Q: The target is a type II toxin-antitoxin system RelE/ParE family toxin from a Candidatus Bathyarchaeota archaeon.

Target sequence: MIGVNSNFDVELKNPCGKQKDYCLNCHSQFLKVRPNIHGVVVTKRFFKDLKDNEQAKEIVRAILDCSSADFYELHKFEEHVAGCMVFRAKKERMHIVYCVDKNMRIIFMRVFKNFKEYEKFLDDKKELRKLIMQV

Starting nanobody, numbered sequentially: QVQLQESGGGLVQAGGSLRLSCAASGSSISGYTMDWDRQAPGKQRELVATITTGGNTNYADSVKGRFTISRDNAKNTVYLQMNSLKPEDTAVYYCNASRITPNGPFIYYWGQGTQVTVSS

A model of the two together, with the target as the first chain:
Amino acid sequence: MIGVNSNFDVELKNPCGKQKDYCLNCHSQFLKVRPNIHGVVVTKRFFKDLKDNEQAKEIVRAILDCSSADFYELHKFEEHVAGCMVFRAKKERMHIVYCVDKNMRIIFMRVFKNFKEYEKFLDDKKELRKLIMQV
Amino acid sequence: QVQLQESGGGLVQAGGSLRLSCAASGSSISGYTMDWDRQAPGKQRELVATITTGGNTNYADSVKGRFTISRDNAKNTVYLQMNSLKPEDTAVYYCNASRITPNGPFIYYWGQGTQVTVSS
Repeated sequence: MIGVNSNFDVELKNPCGKQKDYCLNCHSQFLKVRPNIHGVVVTKRFFKDLKDNEQAKEIVRAILDCSSADFYELHKFEEHVAGCMVFRAKKERMHIVYCVDKNMRIIFMRVFKNFKEYEKFLDDKKELRKLIMQV
Repeated sequence: QVQLQESGGGLVQAGGSLRLSCAASGSSISGYTMDWDRQAPGKQRELVATITTGGNTNYADSVKGRFTISRDNAKNTVYLQMNSLKPEDTAVYYCNASRITPNGPFIYYWGQGTQVTVSS
């Protein structure tokens, strides 16, 4: 159970906490919203994407810790969709898509294992909009 | 949307008592499992107490018999009664709300925390 010592194995918390250094890989747009974030939503699809994927879980921890690891690109702002600010984190070929919605929640949406699937997801926007509407 | 605000923290001598409150706004907490977590400096955040939507409770071994979690859905508030306090209970205490639905996402909210300091 996520957030209550669940089998998700990732502690959900306010991104970057109250005391942290700046994330060198963070886009300025994320830094502007992070102090106001007070909730996280993990979509059903994101749970499926994370299953047996320890590398993706490491990236999620880095997103929430705002760590400046050399092997991560965190909080890259992509665009606004349906009132949400869409962000991406990347390590090697793995892309994690999440957004900050108008209610100041992080919504974890998808993990992609290659750039072309990630690019299609952002270009088409059908699934992205559906995931936003479910929450 | 659930927004959570903790209160009731402060400085207390060992053996004393405090009652923490977690006032929720925006939406009813009746559909949420409510937790209290704590984090001491240099330590990992730990679950202290949980209360389900049906009122079932669970506690960390370190606080069993001393702490009591309760909820008042009519006041949209969750409480943590802390008795027989020890210096080891010193931490920032956080209130959390979580919800899983069969066909929907996992939703998790947190408050800003309230400091509890127990002096010897």

A: Every effect described here rests on a computed rating of a predicted interface, so neither structures nor outcomes are measurements.

Q: The first step is P105T, in the binder's CDR3. What happens?

A: It ranks far better and becomes the baseline. Threonine, like proline, only grazes target V41, V42, T43 and K44, so the contacts don't explain the gain. Removing proline's ring may let the backbone settle more easily where the neighbouring binder F106 hydrogen-bonds to the backbone of target V42.

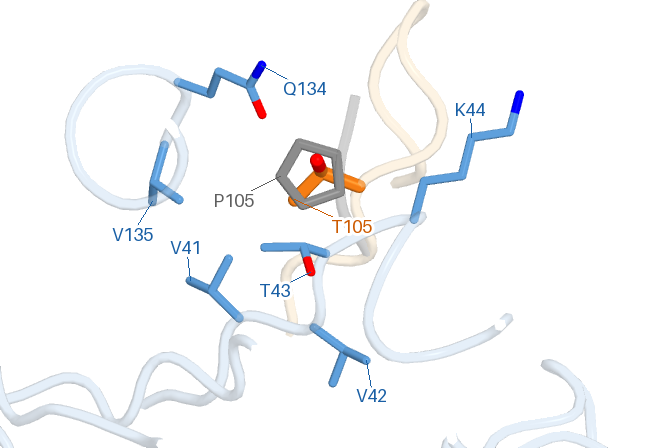
P105T beside target V41 to K44, with the old side chain gray, the new one orange and target residues blue. Only one of the repeated predictions is pictured each time, with dashes for its possible hydrogen bonds; the description keeps to bonds found in a majority of the models.

Q: What about G104K, Y108E and Y109I together, all in CDR3?

A: A large predicted loss, so the baseline stays. In the baseline, binder G104 lightly brushes the target, Y108 rests against target L12, and Y109 lies against target G39 and R105, hydrogen-bonding to the latter. The variant cannot be placed reliably, and no single substitution can be blamed.

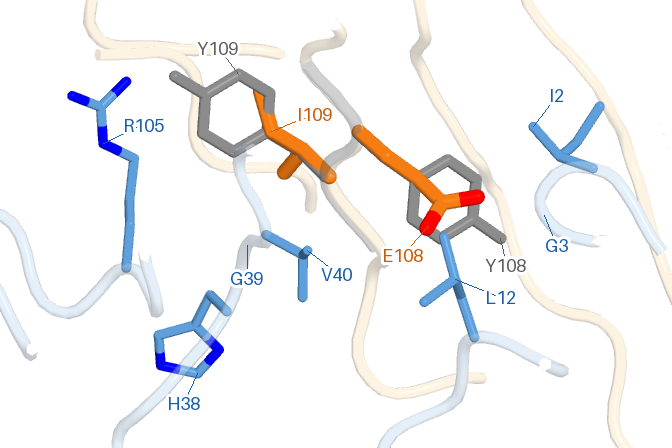
Y108E and Y109I overlaid on the earlier pose, near target L12, G39, V40 and R105.

Q: And Y109L alone?

A: The ranking is essentially unchanged, and tyrosine stays. Leucine still leans on target R105 but gives up the hydrogen bond and the contact with target G39, and the pose shifts. This suggests that the bond is dispensable while a side chain still covers the arginine.

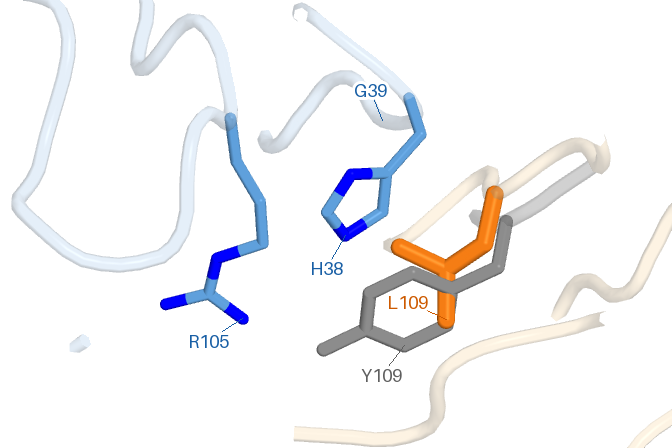
Y109L with target H38, G39 and R105.

Q: Suppose Y109L comes with S98F and Y108H, also in CDR3?

A: That is far inferior by the score and is dropped. No dependable pose emerges. Since Y109L is tolerated alone, suspicion falls on adding a bulky ring at binder 98, which has no steady target contact, or on replacing the tyrosine that lies against target L12.

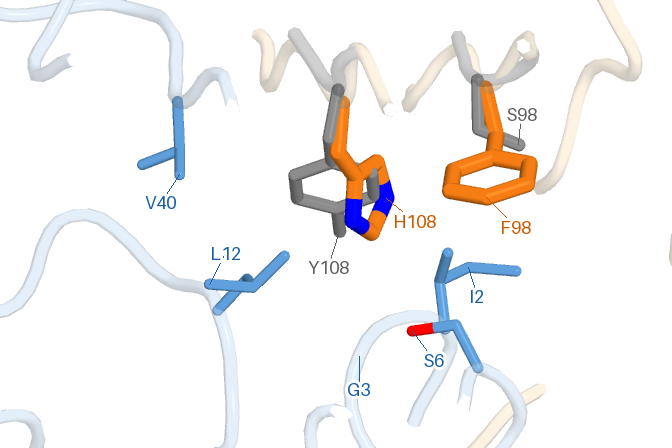
Y108H and S98F overlaid on the earlier pose, near target I2, S6, L12 and V40.

Q: How does Y108R fare by itself?

A: It ranks far worse and is not kept. Binder Y108 touches target L12 and shares a backbone hydrogen bond with target V40, whereas the arginine variant has no trustworthy placement. Its broad, charged guanidinium group may fit poorly beside these nonpolar residues.

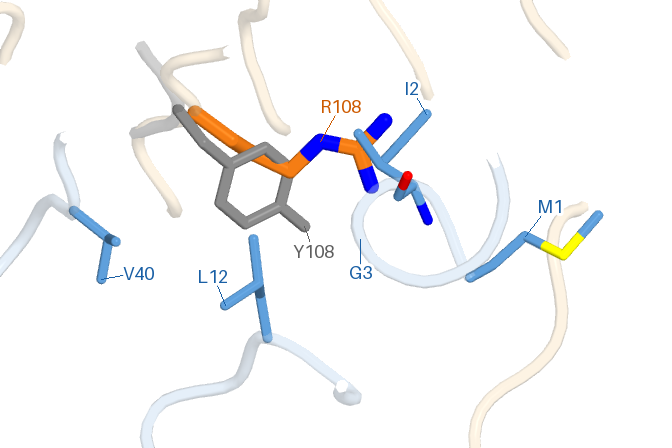
Y108R overlaid on the earlier pose, near target I2, L12 and V40.

Q: Next come T105D, I107V and Y109I in CDR3. What is their effect?

A: The result is about level with the baseline, which stays. Aspartate turns threonine's glancing contact into packing against target T43 and a hydrogen bond to the target K44 backbone. Valine keeps isoleucine's contact with target V41, while binder I109 retains only the packing against target R105. Elsewhere, binder Q1 gains a hydrogen bond to target R105, and binder N103 gains one to the target Q134 backbone. Gains and losses may cancel.

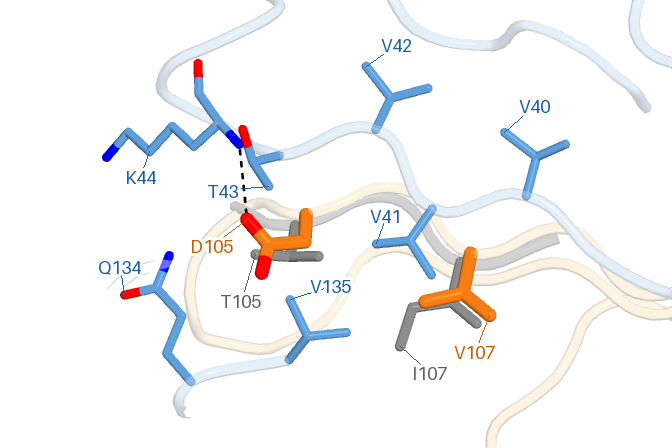
T105D and I107V with target V41, T43, K44 and Q134.

Q: What of M34L in CDR1, with T105N and I107V?

A: A predicted gain, and all three enter the baseline. Asparagine's short polar side chain settles against target T43 and hydrogen-bonds to the target K44 backbone, both of which threonine only skims. Binder V107 keeps the contact with target V41, and neither residue at binder 34 steadily touches the target. Asparagine is a plausible contributor, though this step doesn't isolate it.

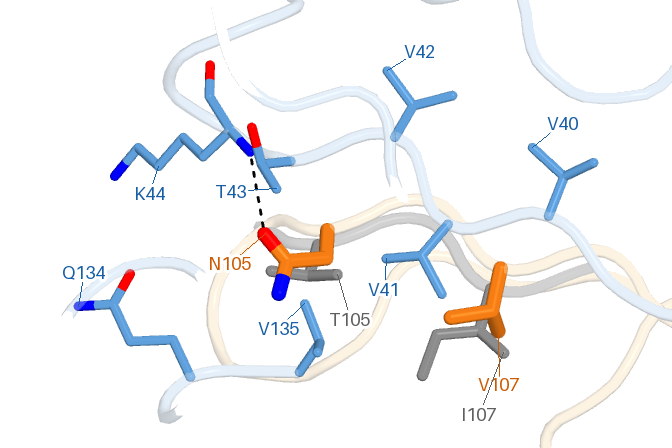
T105N and I107V with target V41, V42, T43 and K44.

Q: What does V107P do from there?

A: The design ranks far worse, so valine stays. Valine sits against target V41, but with proline no convincing pose is found. Binder residues 106 and 108 pair with the backbone of a target strand, and proline between them probably distorts the extended shape this requires.

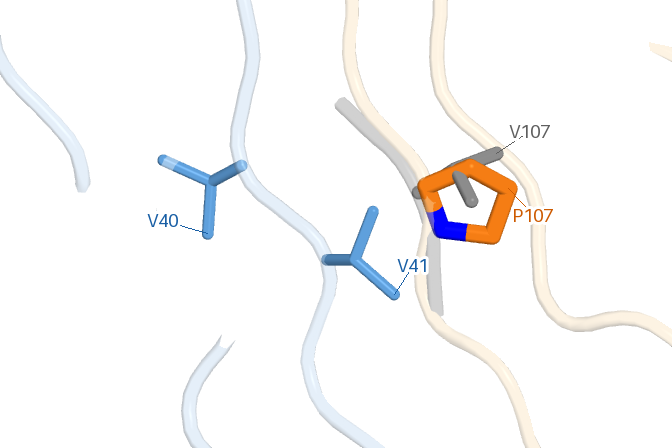
V107P overlaid on the earlier pose, beside target V40 and V41.

Q: And Y108K?

A: It is superior by the score and becomes the baseline. Lysine keeps the backbone hydrogen bond with target V40 but loses tyrosine's packing against target I2 and L12. The pose shifts, and binder I100 now meets target M1, which may account for the gain. Positive charge alone is an unlikely reason, given arginine's large loss on an earlier baseline; lysine's slimmer tip may be easier to accommodate.

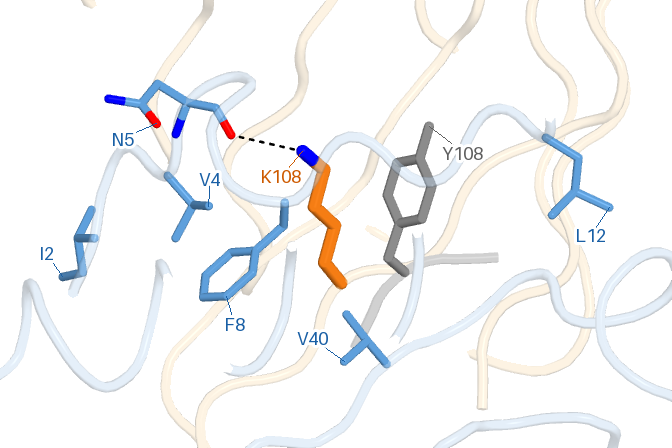
Y108K with target I2, V4, F8, L12 and V40.

Q: How about T52S in CDR2, with F106L and the reversal K108Y in CDR3?

A: This ranks worse and is set aside. Tyrosine regains target L12, but the pose moves and binder I100 leaves target M1. Leucine keeps the backbone bond and the packing against target V42 and F47, yet misses target F8, which the larger phenylalanine reaches. Binder 52 makes no steady contact either way. The reversal could explain the loss, so leucine's share is uncertain.

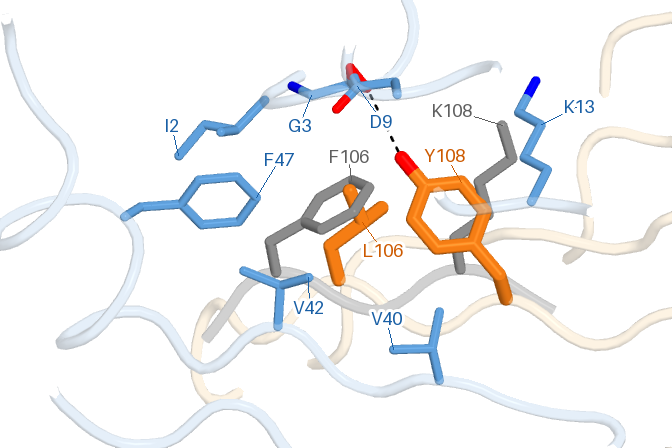
F106L and K108Y with target I2, V40, V42 and F47.

Q: What follows from N103D in the binder's CDR3?

A: A large predicted loss; asparagine is retained. Its hydrogen bond to the target Q134 backbone disappears, and the binder takes a different pose, with the D103 backbone bonding to target R88. Asparagine's amide can donate a hydrogen bond to a backbone carbonyl while aspartate's carboxylate cannot, which may explain the result, as may the added charge.

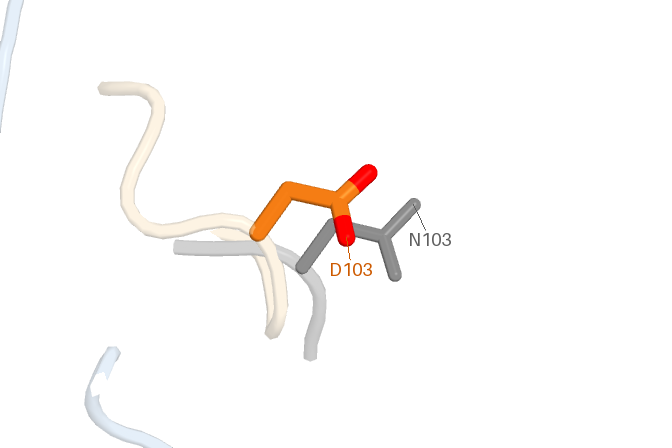
N103D with the old binder overlaid on the new pose and no target residue near enough to draw.

Q: And N105A in the same loop?

A: Alanine is inferior by the score and is not adopted. Asparagine lies against target V41 and T43 and bonds to the target K44 backbone, while a methyl group hardly reaches them. In the shifted pose, binder R45 and W110 pick up target L12, but binder Q1 loses its bond to target N103 and binder F106 leaves target F8. Asparagine seems to help hold the loop in position.

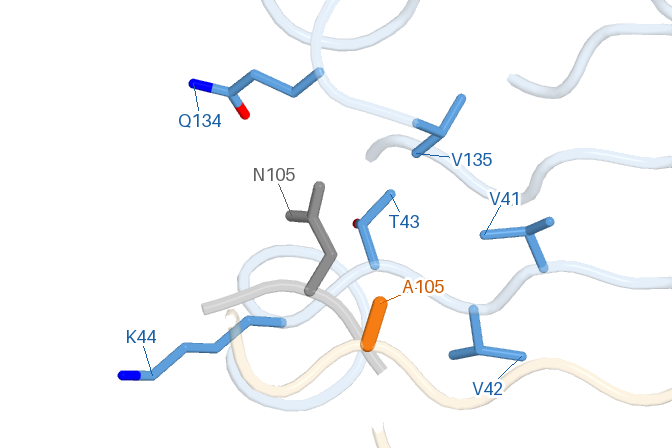
N105A with target V41, V42, T43 and K44.

Q: What if N105M, K108W and Y109E are combined?

A: They rank far worse, leaving the baseline in place. Methionine touches target V41 and V135 but lacks the bond to target K44. Tryptophan adds packing against target V40, and glutamate forms a salt bridge with target R105, while the pose shifts and binder I100 loses target M1. An attractive charge pair apparently doesn't offset the other changes.

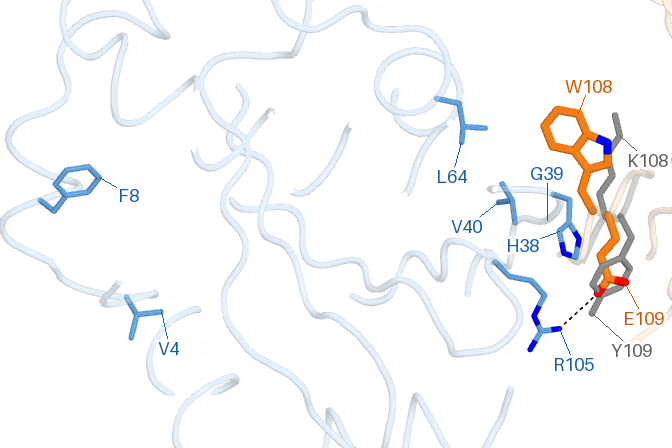
K108W and Y109E with target F8, G39, V40 and R105.

Q: How do G104R, V107A and K108H compare with the baseline?

A: They are far inferior by the score, and none is kept. The variant has no reliable pose to inspect. Arginine may restrict the loop where glycine brushes target K44, and it brings like charges close. Alanine offers less surface to target V41, and histidine replaces the favored lysine. Any of these could contribute.

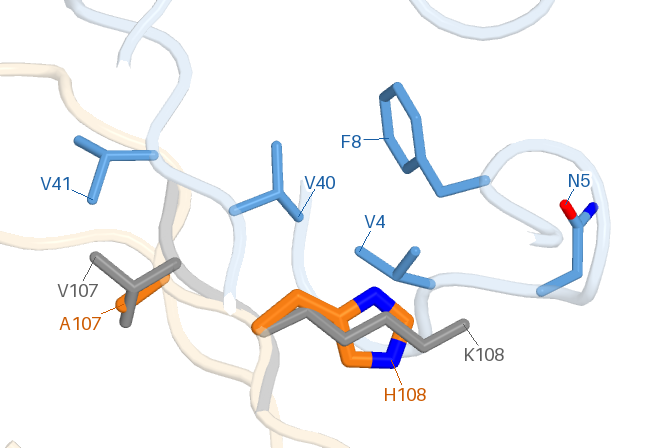
K108H and V107A overlaid on the earlier pose, near target F8, V40 and V41.

Q: What about D35P in CDR1, with S98G and N105R?

A: The predicted loss is large, and the baseline holds. Binder D35 has no steady target contact, S98 just grazes target V4, and N105 bonds to target K44; the variant's placement is too uncertain for comparison. Proline and glycine might unsettle the nanobody's fold, or arginine might be too long for asparagine's site.

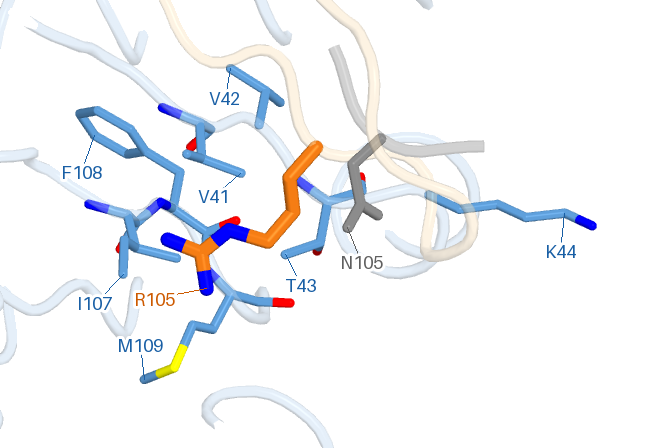
N105R overlaid on the earlier pose, near target V41 to K44.

Q: And S98G with F106M and Y109W?

A: This set ranks far worse and is discarded. Glycine loses the light touch on target V4. Methionine keeps target V42 and F47 but not F8, while tryptophan adds target H38 and drops the hydrogen bond to target R105. As the pose shifts, binder Q1 loses its bond to target N103 and binder I100 leaves target M1. Losing the ring at 106 may matter, but it is not tested alone.

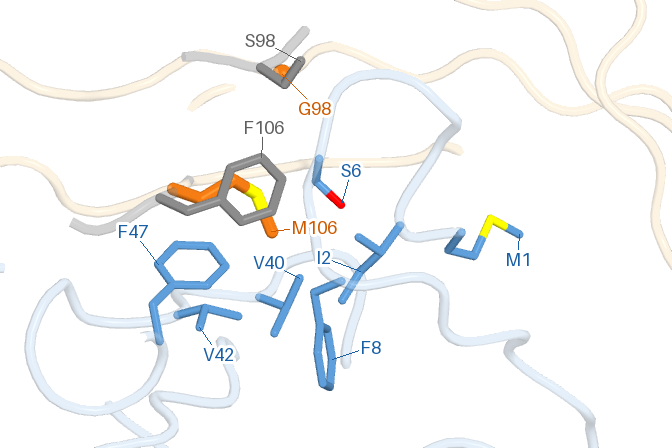
F106M and S98G with target M1, F8, V42 and F47.

Q: What does D35M do on its own?

A: It brings a large predicted loss, so aspartate stays. Binder D35 has no steady partner on the target and the variant cannot be placed with confidence, so contacts offer no explanation. Aspartate may support the nanobody's own structure beneath CDR3.

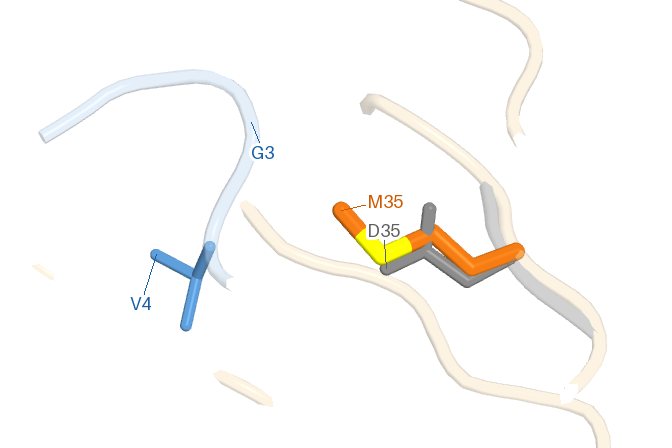
D35M overlaid on the earlier pose, near target G3 and V4.

Q: Which design ranks best overall?

A: The one carrying M34L, P105N, I107V and Y108K. It ranks far better than the start, and its interface is predicted with confidence.

Final sequence: QVQLQESGGGLVQAGGSLRLSCAASGSSISGYTLDWDRQAPGKQRELVATITTGGNTNYADSVKGRFTISRDNAKNTVYLQMNSLKPEDTAVYYCNASRITPNGNFVKYWGQGTQVTVSS

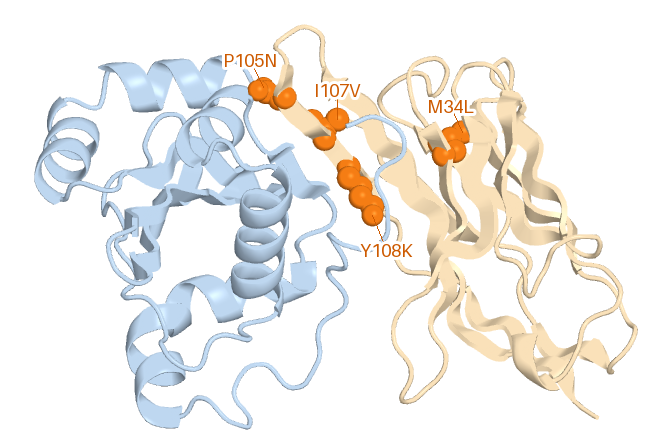
The final complex, with the target pale blue, the binder pale orange and side chains that differ from the start as orange spheres.

Q: What does this target want from a binder?

A: The predictions favor an extended CDR3 running along the target's G39 to V42 strand, with binder F106, K108 and framework W110 making backbone hydrogen bonds to target V42, V40 and H38, respectively. Nonpolar side chains cover this pairing: binder F106 against target F8, V42 and F47, a branched residue at 107 against target V41, and W110 against target V10 and I37 to V40.

They also favor asparagines at binder 103 and 105, bonding to the backbones of target Q134 and K44, and lysine at 108, in a pose that brings binder I100 to target M1. Binder Q1 and Y109 engage target R105, although leucine at 109 ranks similarly on an earlier baseline.

The predictions argue against proline at binder 105 or 107, alanine at 105, aspartate at 103, arginine at 108 and methionine at 35. Substitutions that lose only in combination remain individually unresolved.